The target was the protein with UniProt accession B0R6T4.

Target sequence: MARFGVDEAGKGPVLGSMFAAAVAGDPAAVPDGVADSKRLSADRRAELDDRVRASMRVGVAEVPVDRIDDPETDMNTLTVAAQADALGRVVADGMAGYVDAGDVNEQRFGRRVANRVAADVAVTAEHGADDEYDLVAAASIVAKVARDAHVDALAAAFDADIGSGYPSDSTTREFLAAYVREHGELPECARASWQTSRDALGAAEQSALDEF

Starting antibody Fv: VH: EVQLVESGGGLVKPGGSLRLSCAASGMRFSDVWMSWVRQAPGKGLEWVGRIKSKEDAETTDYAAPVQGRFTISRDDSKNTLYLQMNSLKTEDTAVYYCTTEYNDEGYYFDYWGQGTLVTVSS VL: DVQMTQSPSSLSASVGDRVTITCRASQGISSALAWYQQRPGKAPNLLIYDASSLESGVPSRFSGSGSGTDFTLTISTLQPEDFATYYCQQANSFPLTFGQGTKVEIK

All structures and outcomes here came from comparing computed models of the interface, and none was measured.

Trial 1 was heavy W33→K/D110→Y (numbered sequentially along each chain). W33, in CDR-H1, had rested against target D74, and D110, in CDR-H3, had formed a salt bridge with target R108. For this variant, the predicted strength of binding shrank sharply, and the starting design remained the parent sequence. The Fv could not be placed reliably, so there were no new contacts to read. Losing the aromatic surface, the charge pair or both may have been responsible.

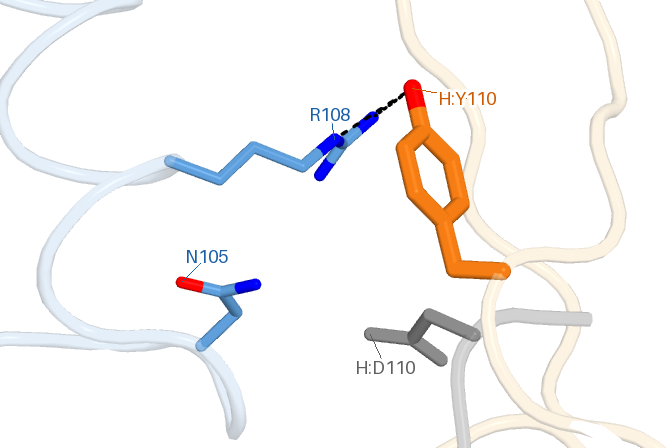
Heavy D110→Y beside target N105 and R108, with the old side chain gray, the new one orange and target residues blue. Dashes in these pictures mark polar contacts in a single prediction; only those that persist from model to model count as bonds in the text.

Trial 2 was heavy A57→S/N103→E. A57, in CDR-H2, had grazed target S193, while N103, in CDR-H3, had hydrogen-bonded to target D74 and, through its backbone, to target R112. Relative to the parent sequence, the edits made the modelled interaction neither clearly stronger nor weaker, and they were not kept. The Fv sat differently: S57 had no consistent partner, and E103 made a backbone hydrogen bond to target K144 while packing against and hydrogen-bonding to target Y166. The tie therefore said little about how glutamate would fare beside the acidic target D74.

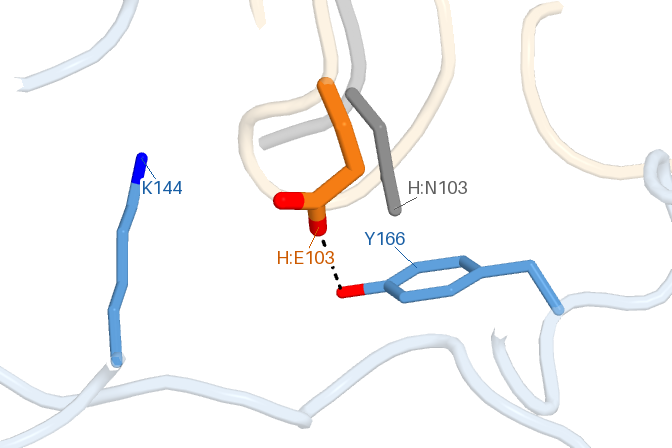
Heavy N103→E with target K144 and Y166, the parent laid onto the variant's pose.

Trial 3 was heavy M27→F/A57→G. M27, in CDR-H1, had packed against target V104, and A57 had lain at the edge of target S193. The predicted effect was favorable for binding, and the variant became the parent sequence. F27 stayed on target V104, and G57 made a backbone-to-backbone hydrogen bond with target Q195. Heavy T59 gained packing on target Q195 and R198, and heavy N103 on target D74, while heavy E55 left target M75. Glycine may have let CDR-H2 approach more closely, and a rigid ring may have covered the valine better, but neither edit was tested alone.

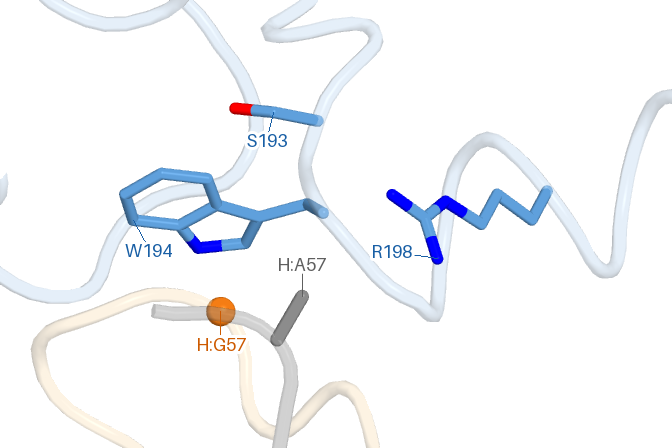
Heavy A57→G with target S193, W194 and R198.

Trial 4 was heavy F27→M/G57→N. F27 had covered target V104, and G57 had bonded to the backbone of target Q195. The computed strength of binding fell steeply for this variant, and it was dropped. The Fv took a different pose, in which neither new residue held a steady contact. Since methionine had been compatible with the starting pose, the asparagine was the likelier cause, perhaps for lack of room, though the pair did not prove it.

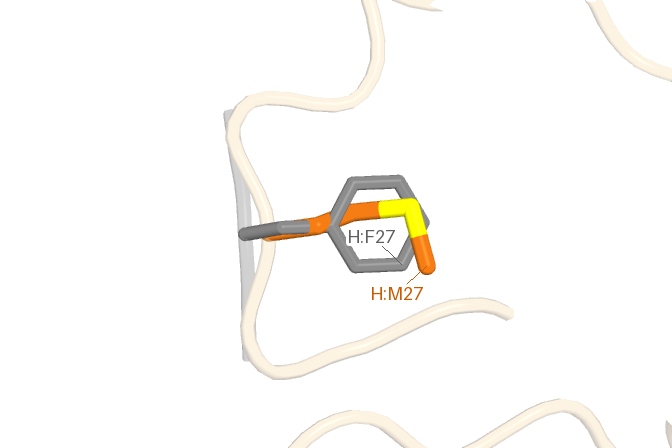
Heavy F27→M, the parent laid onto the variant's pose, with no target residue near enough to draw.

Trial 5 was heavy F27→M/D110→H, replacing the ring on target V104 and the carboxylate paired with target R108. Compared with the parent sequence, the edits made the predicted interaction much weaker, and neither was retained. No trustworthy arrangement of the complex emerged. Histidine is mostly neutral and would be a poor substitute for aspartate opposite an arginine, although the return to methionine may also have contributed.

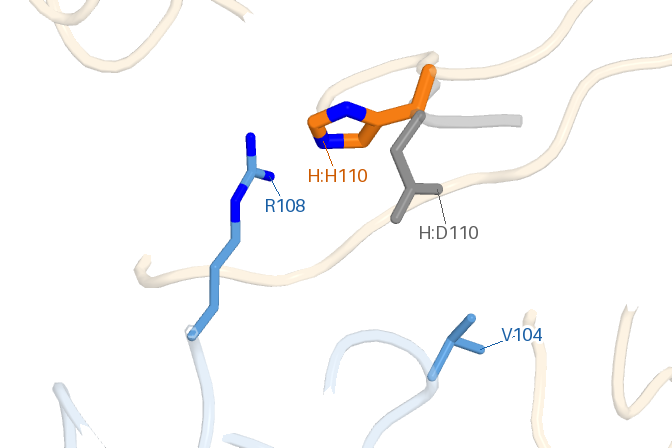
Heavy D110→H with target V104 and R108.

Trial 6 was heavy F27→M/D110→R, at the same contacts with target V104 and R108. The expected effect was strongly unfavorable for binding, and the parent sequence stood. The position of the Fv was again uncertain. Arginine would have set a positive charge against target R108, plausibly turning attraction into repulsion, but its share could not be separated from that of the methionine.

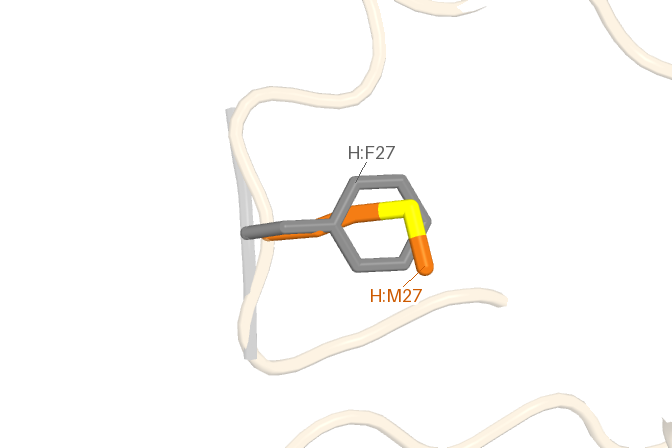
Heavy F27→M, the parent overlaid on the variant's pose, with no target residue within drawing range.

Trial 7 was heavy G57→L, at the CDR-H2 glycine whose backbone had met that of target Q195. For the leucine variant, the modelled strength of binding shrank greatly, and glycine stayed. The complex did not settle into a dependable pose. This single edit suggested that the loop needed either the small size of glycine or its backbone freedom, consistent with the asparagine result in trial 4.

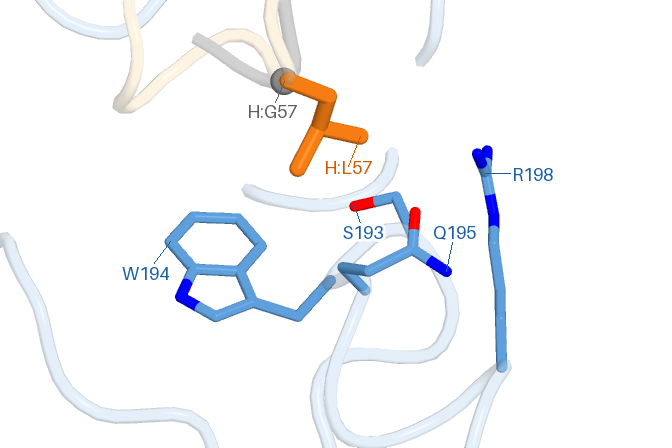
Heavy G57→L with target S193, W194, Q195 and R198, the parent laid onto the variant's pose.

Trial 8 was heavy E55→Y. This CDR-H2 glutamate had lain against target K11 and hydrogen-bonded to the backbone of target G12. Relative to the parent sequence, the edit made the predicted interaction stronger, and it was carried forward. Y55 packed against target K11, G12, M75 and W194. Heavy G57 traded its bond with target Q195 for one with target R198, and heavy T59 lost its packing on both. Heavy T100 reached target V104, and light E55 hydrogen-bonded to target N105. A broad ring probably suited the methionine, tryptophan and aliphatic stem of the lysine better than a carboxylate had.

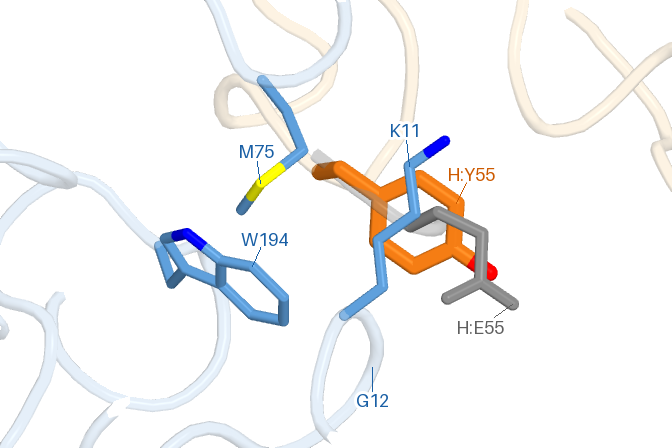
Heavy E55→Y with target K11, G12, M75 and W194.

Trial 9 was heavy Y55→Q, at the ring that had sat among target K11, G12, M75 and W194. With glutamine, the expected strength of binding dropped markedly, so tyrosine was kept. Q55 still touched target K11 and M75 but no longer G12 or W194. Heavy V2 and T100 came off target V104, heavy D31 lost its backbone bond to target N76, and heavy R28 moved near the like charge of target K11. New polar contacts, including a salt bridge from light E55 to target R108, apparently did not compensate. The benefit of tyrosine thus seemed to come from its ring rather than from removing a charge.

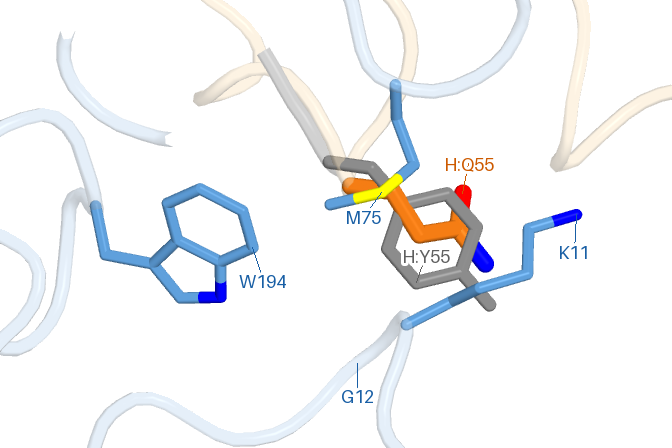
Heavy Y55→Q with target K11, G12, M75 and W194.

Trial 10 was heavy V32→Y. This CDR-H1 valine had leaned on target V104. Against the parent sequence, the edit made the computed interaction far weaker, and it was discarded. The Fv had no reliable placement. The likely reason was crowding, with too little space for a tyrosine against the target loop from A101 to V104.

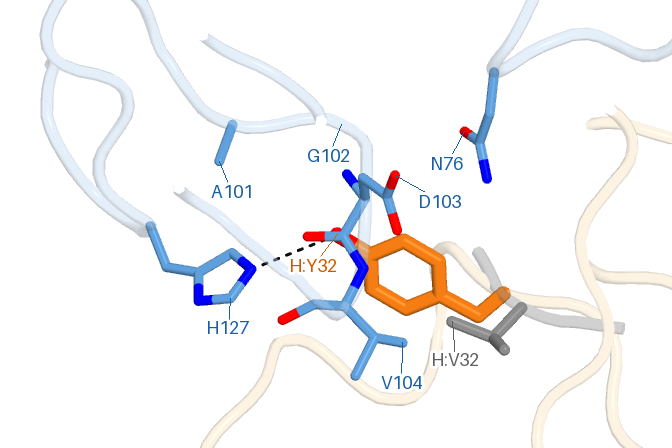
Heavy V32→Y with target N76, A101, G102, D103, V104 and H127.

Trial 11 was heavy V32→A, at the same contact with target V104. The modelled effect was favorable for binding, and the edit entered the parent sequence. A32 only brushed target V104, heavy V2 lost its packing there, and light E55 lost its hydrogen bond to target N105. These contacts did not explain the gain. Relief of a tight fit was one possibility, since alanine, valine and tyrosine ranked from smallest to largest.

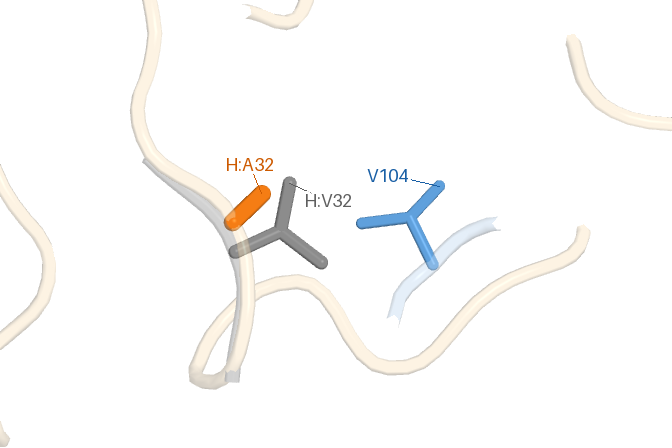
Heavy V32→A with target V104.

Trial 12 was heavy D110→W/light Y49→I. Heavy D110 had paired with target R108, and light Y49, a framework residue, had hydrogen-bonded to target R111. For this variant, the predicted strength of binding shrank by a wide margin, and both edits were left behind. Heavy W110 merely skimmed target N105 and R108, and light I49 hardly reached R108, although heavy Y102 gained contacts with target V104 and N105. These helix arginines probably needed polar partners, but the loss could not be assigned to either edit.

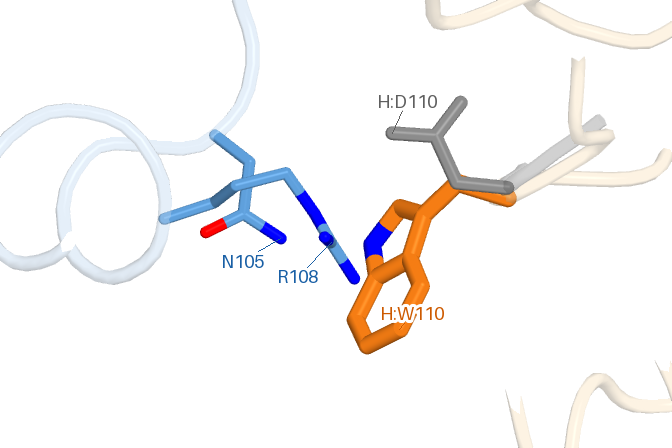
Heavy D110→W with target N105 and R108.

Trial 13 was heavy D31→E/Y111→F. D31, in CDR-H1, had made a salt bridge with target K11 and a backbone hydrogen bond to target N76. Y111, in CDR-H3, had packed against target V104 and hydrogen-bonded to target N105. The edits left the computed interaction about as strong as that of the parent sequence, which was retained. E31 preserved the aspartate's contacts and also reached target G102 and the backbone of D103, while F111 lay against target V104 and N105 without the hydrogen bond. Heavy R28 met target H127, and target R111 gained packing from light Y49 and a salt bridge from light E55. Both edits may have been conservative enough to matter little, or their effects may have cancelled.

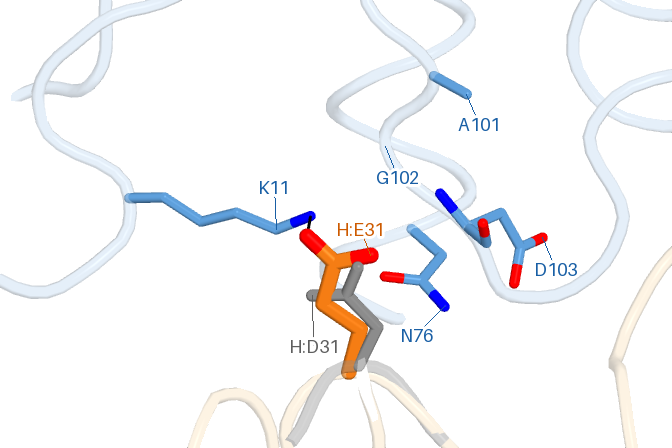
Heavy D31→E with target K11, N76, A101, G102 and D103.

Trial 14 was heavy D56→V. This CDR-H2 aspartate had sat close to the like charge of target D74, packed against target D74 and M75, and hydrogen-bonded to the M75 backbone. The predicted effect was highly unfavorable for binding, and the edit was not adopted. No well-defined complex resulted. The hydrogen bond may have been worth more than the repulsion cost, or the branched valine may have fitted the loop poorly.

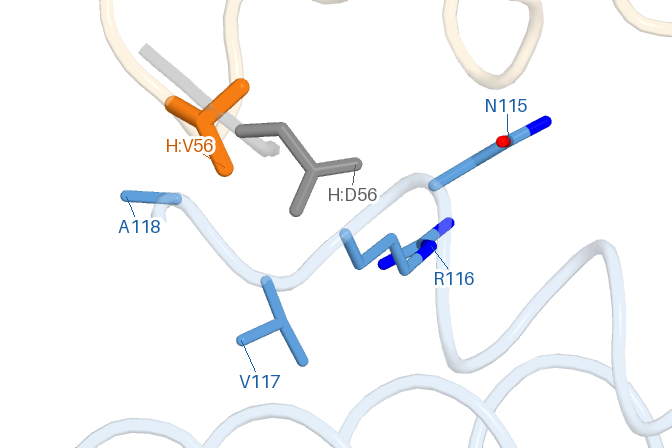
Heavy D56→V with target N115, R116, V117 and A118, the parent laid onto the variant's pose.

The best design overall was that of trial 11, carrying heavy M27→F/V32→A/E55→Y/A57→G and an unchanged light chain. Its interface was modelled with confidence, and it was predicted to bind far better than the start.

Final sequence: VH: EVQLVESGGGLVKPGGSLRLSCAASGFRFSDAWMSWVRQAPGKGLEWVGRIKSKYDGETTDYAAPVQGRFTISRDDSKNTLYLQMNSLKTEDTAVYYCTTEYNDEGYYFDYWGQGTLVTVSS VL: DVQMTQSPSSLSASVGDRVTITCRASQGISSALAWYQQRPGKAPNLLIYDASSLESGVPSRFSGSGSGTDFTLTISTLQPEDFATYYCQQANSFPLTFGQGTKVEIK

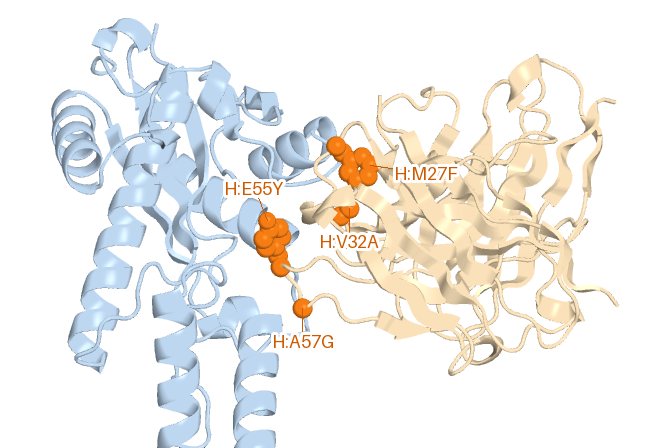
The whole final complex, with the target pale blue, the binder pale orange and side chains that differ from the start as orange spheres.

For this target, the predictions favored an aromatic ring at heavy 55 against target K11, G12, M75 and W194, a small residue at heavy 32 beside target V104, and glycine at heavy 57. Heavy F27 and Y111 covered target V104, though the benefit of F27 was never isolated. Around this packing, the favored design matched charges: heavy D31, D104 and D110 faced target K11, R112 and R108, respectively, and heavy R28 faced target D100. It also kept heavy W33 and N103 on target D74, heavy Y102 on target R108, heavy D56 on the target M75 backbone and light Y49 on target R111. Heavy E31 and F111 were tolerated together. The predictions disfavored bulk at heavy 32 or 57, glutamine at heavy 55 and valine at heavy 56, as well as every variant lacking heavy D110, although each of those carried a second edit.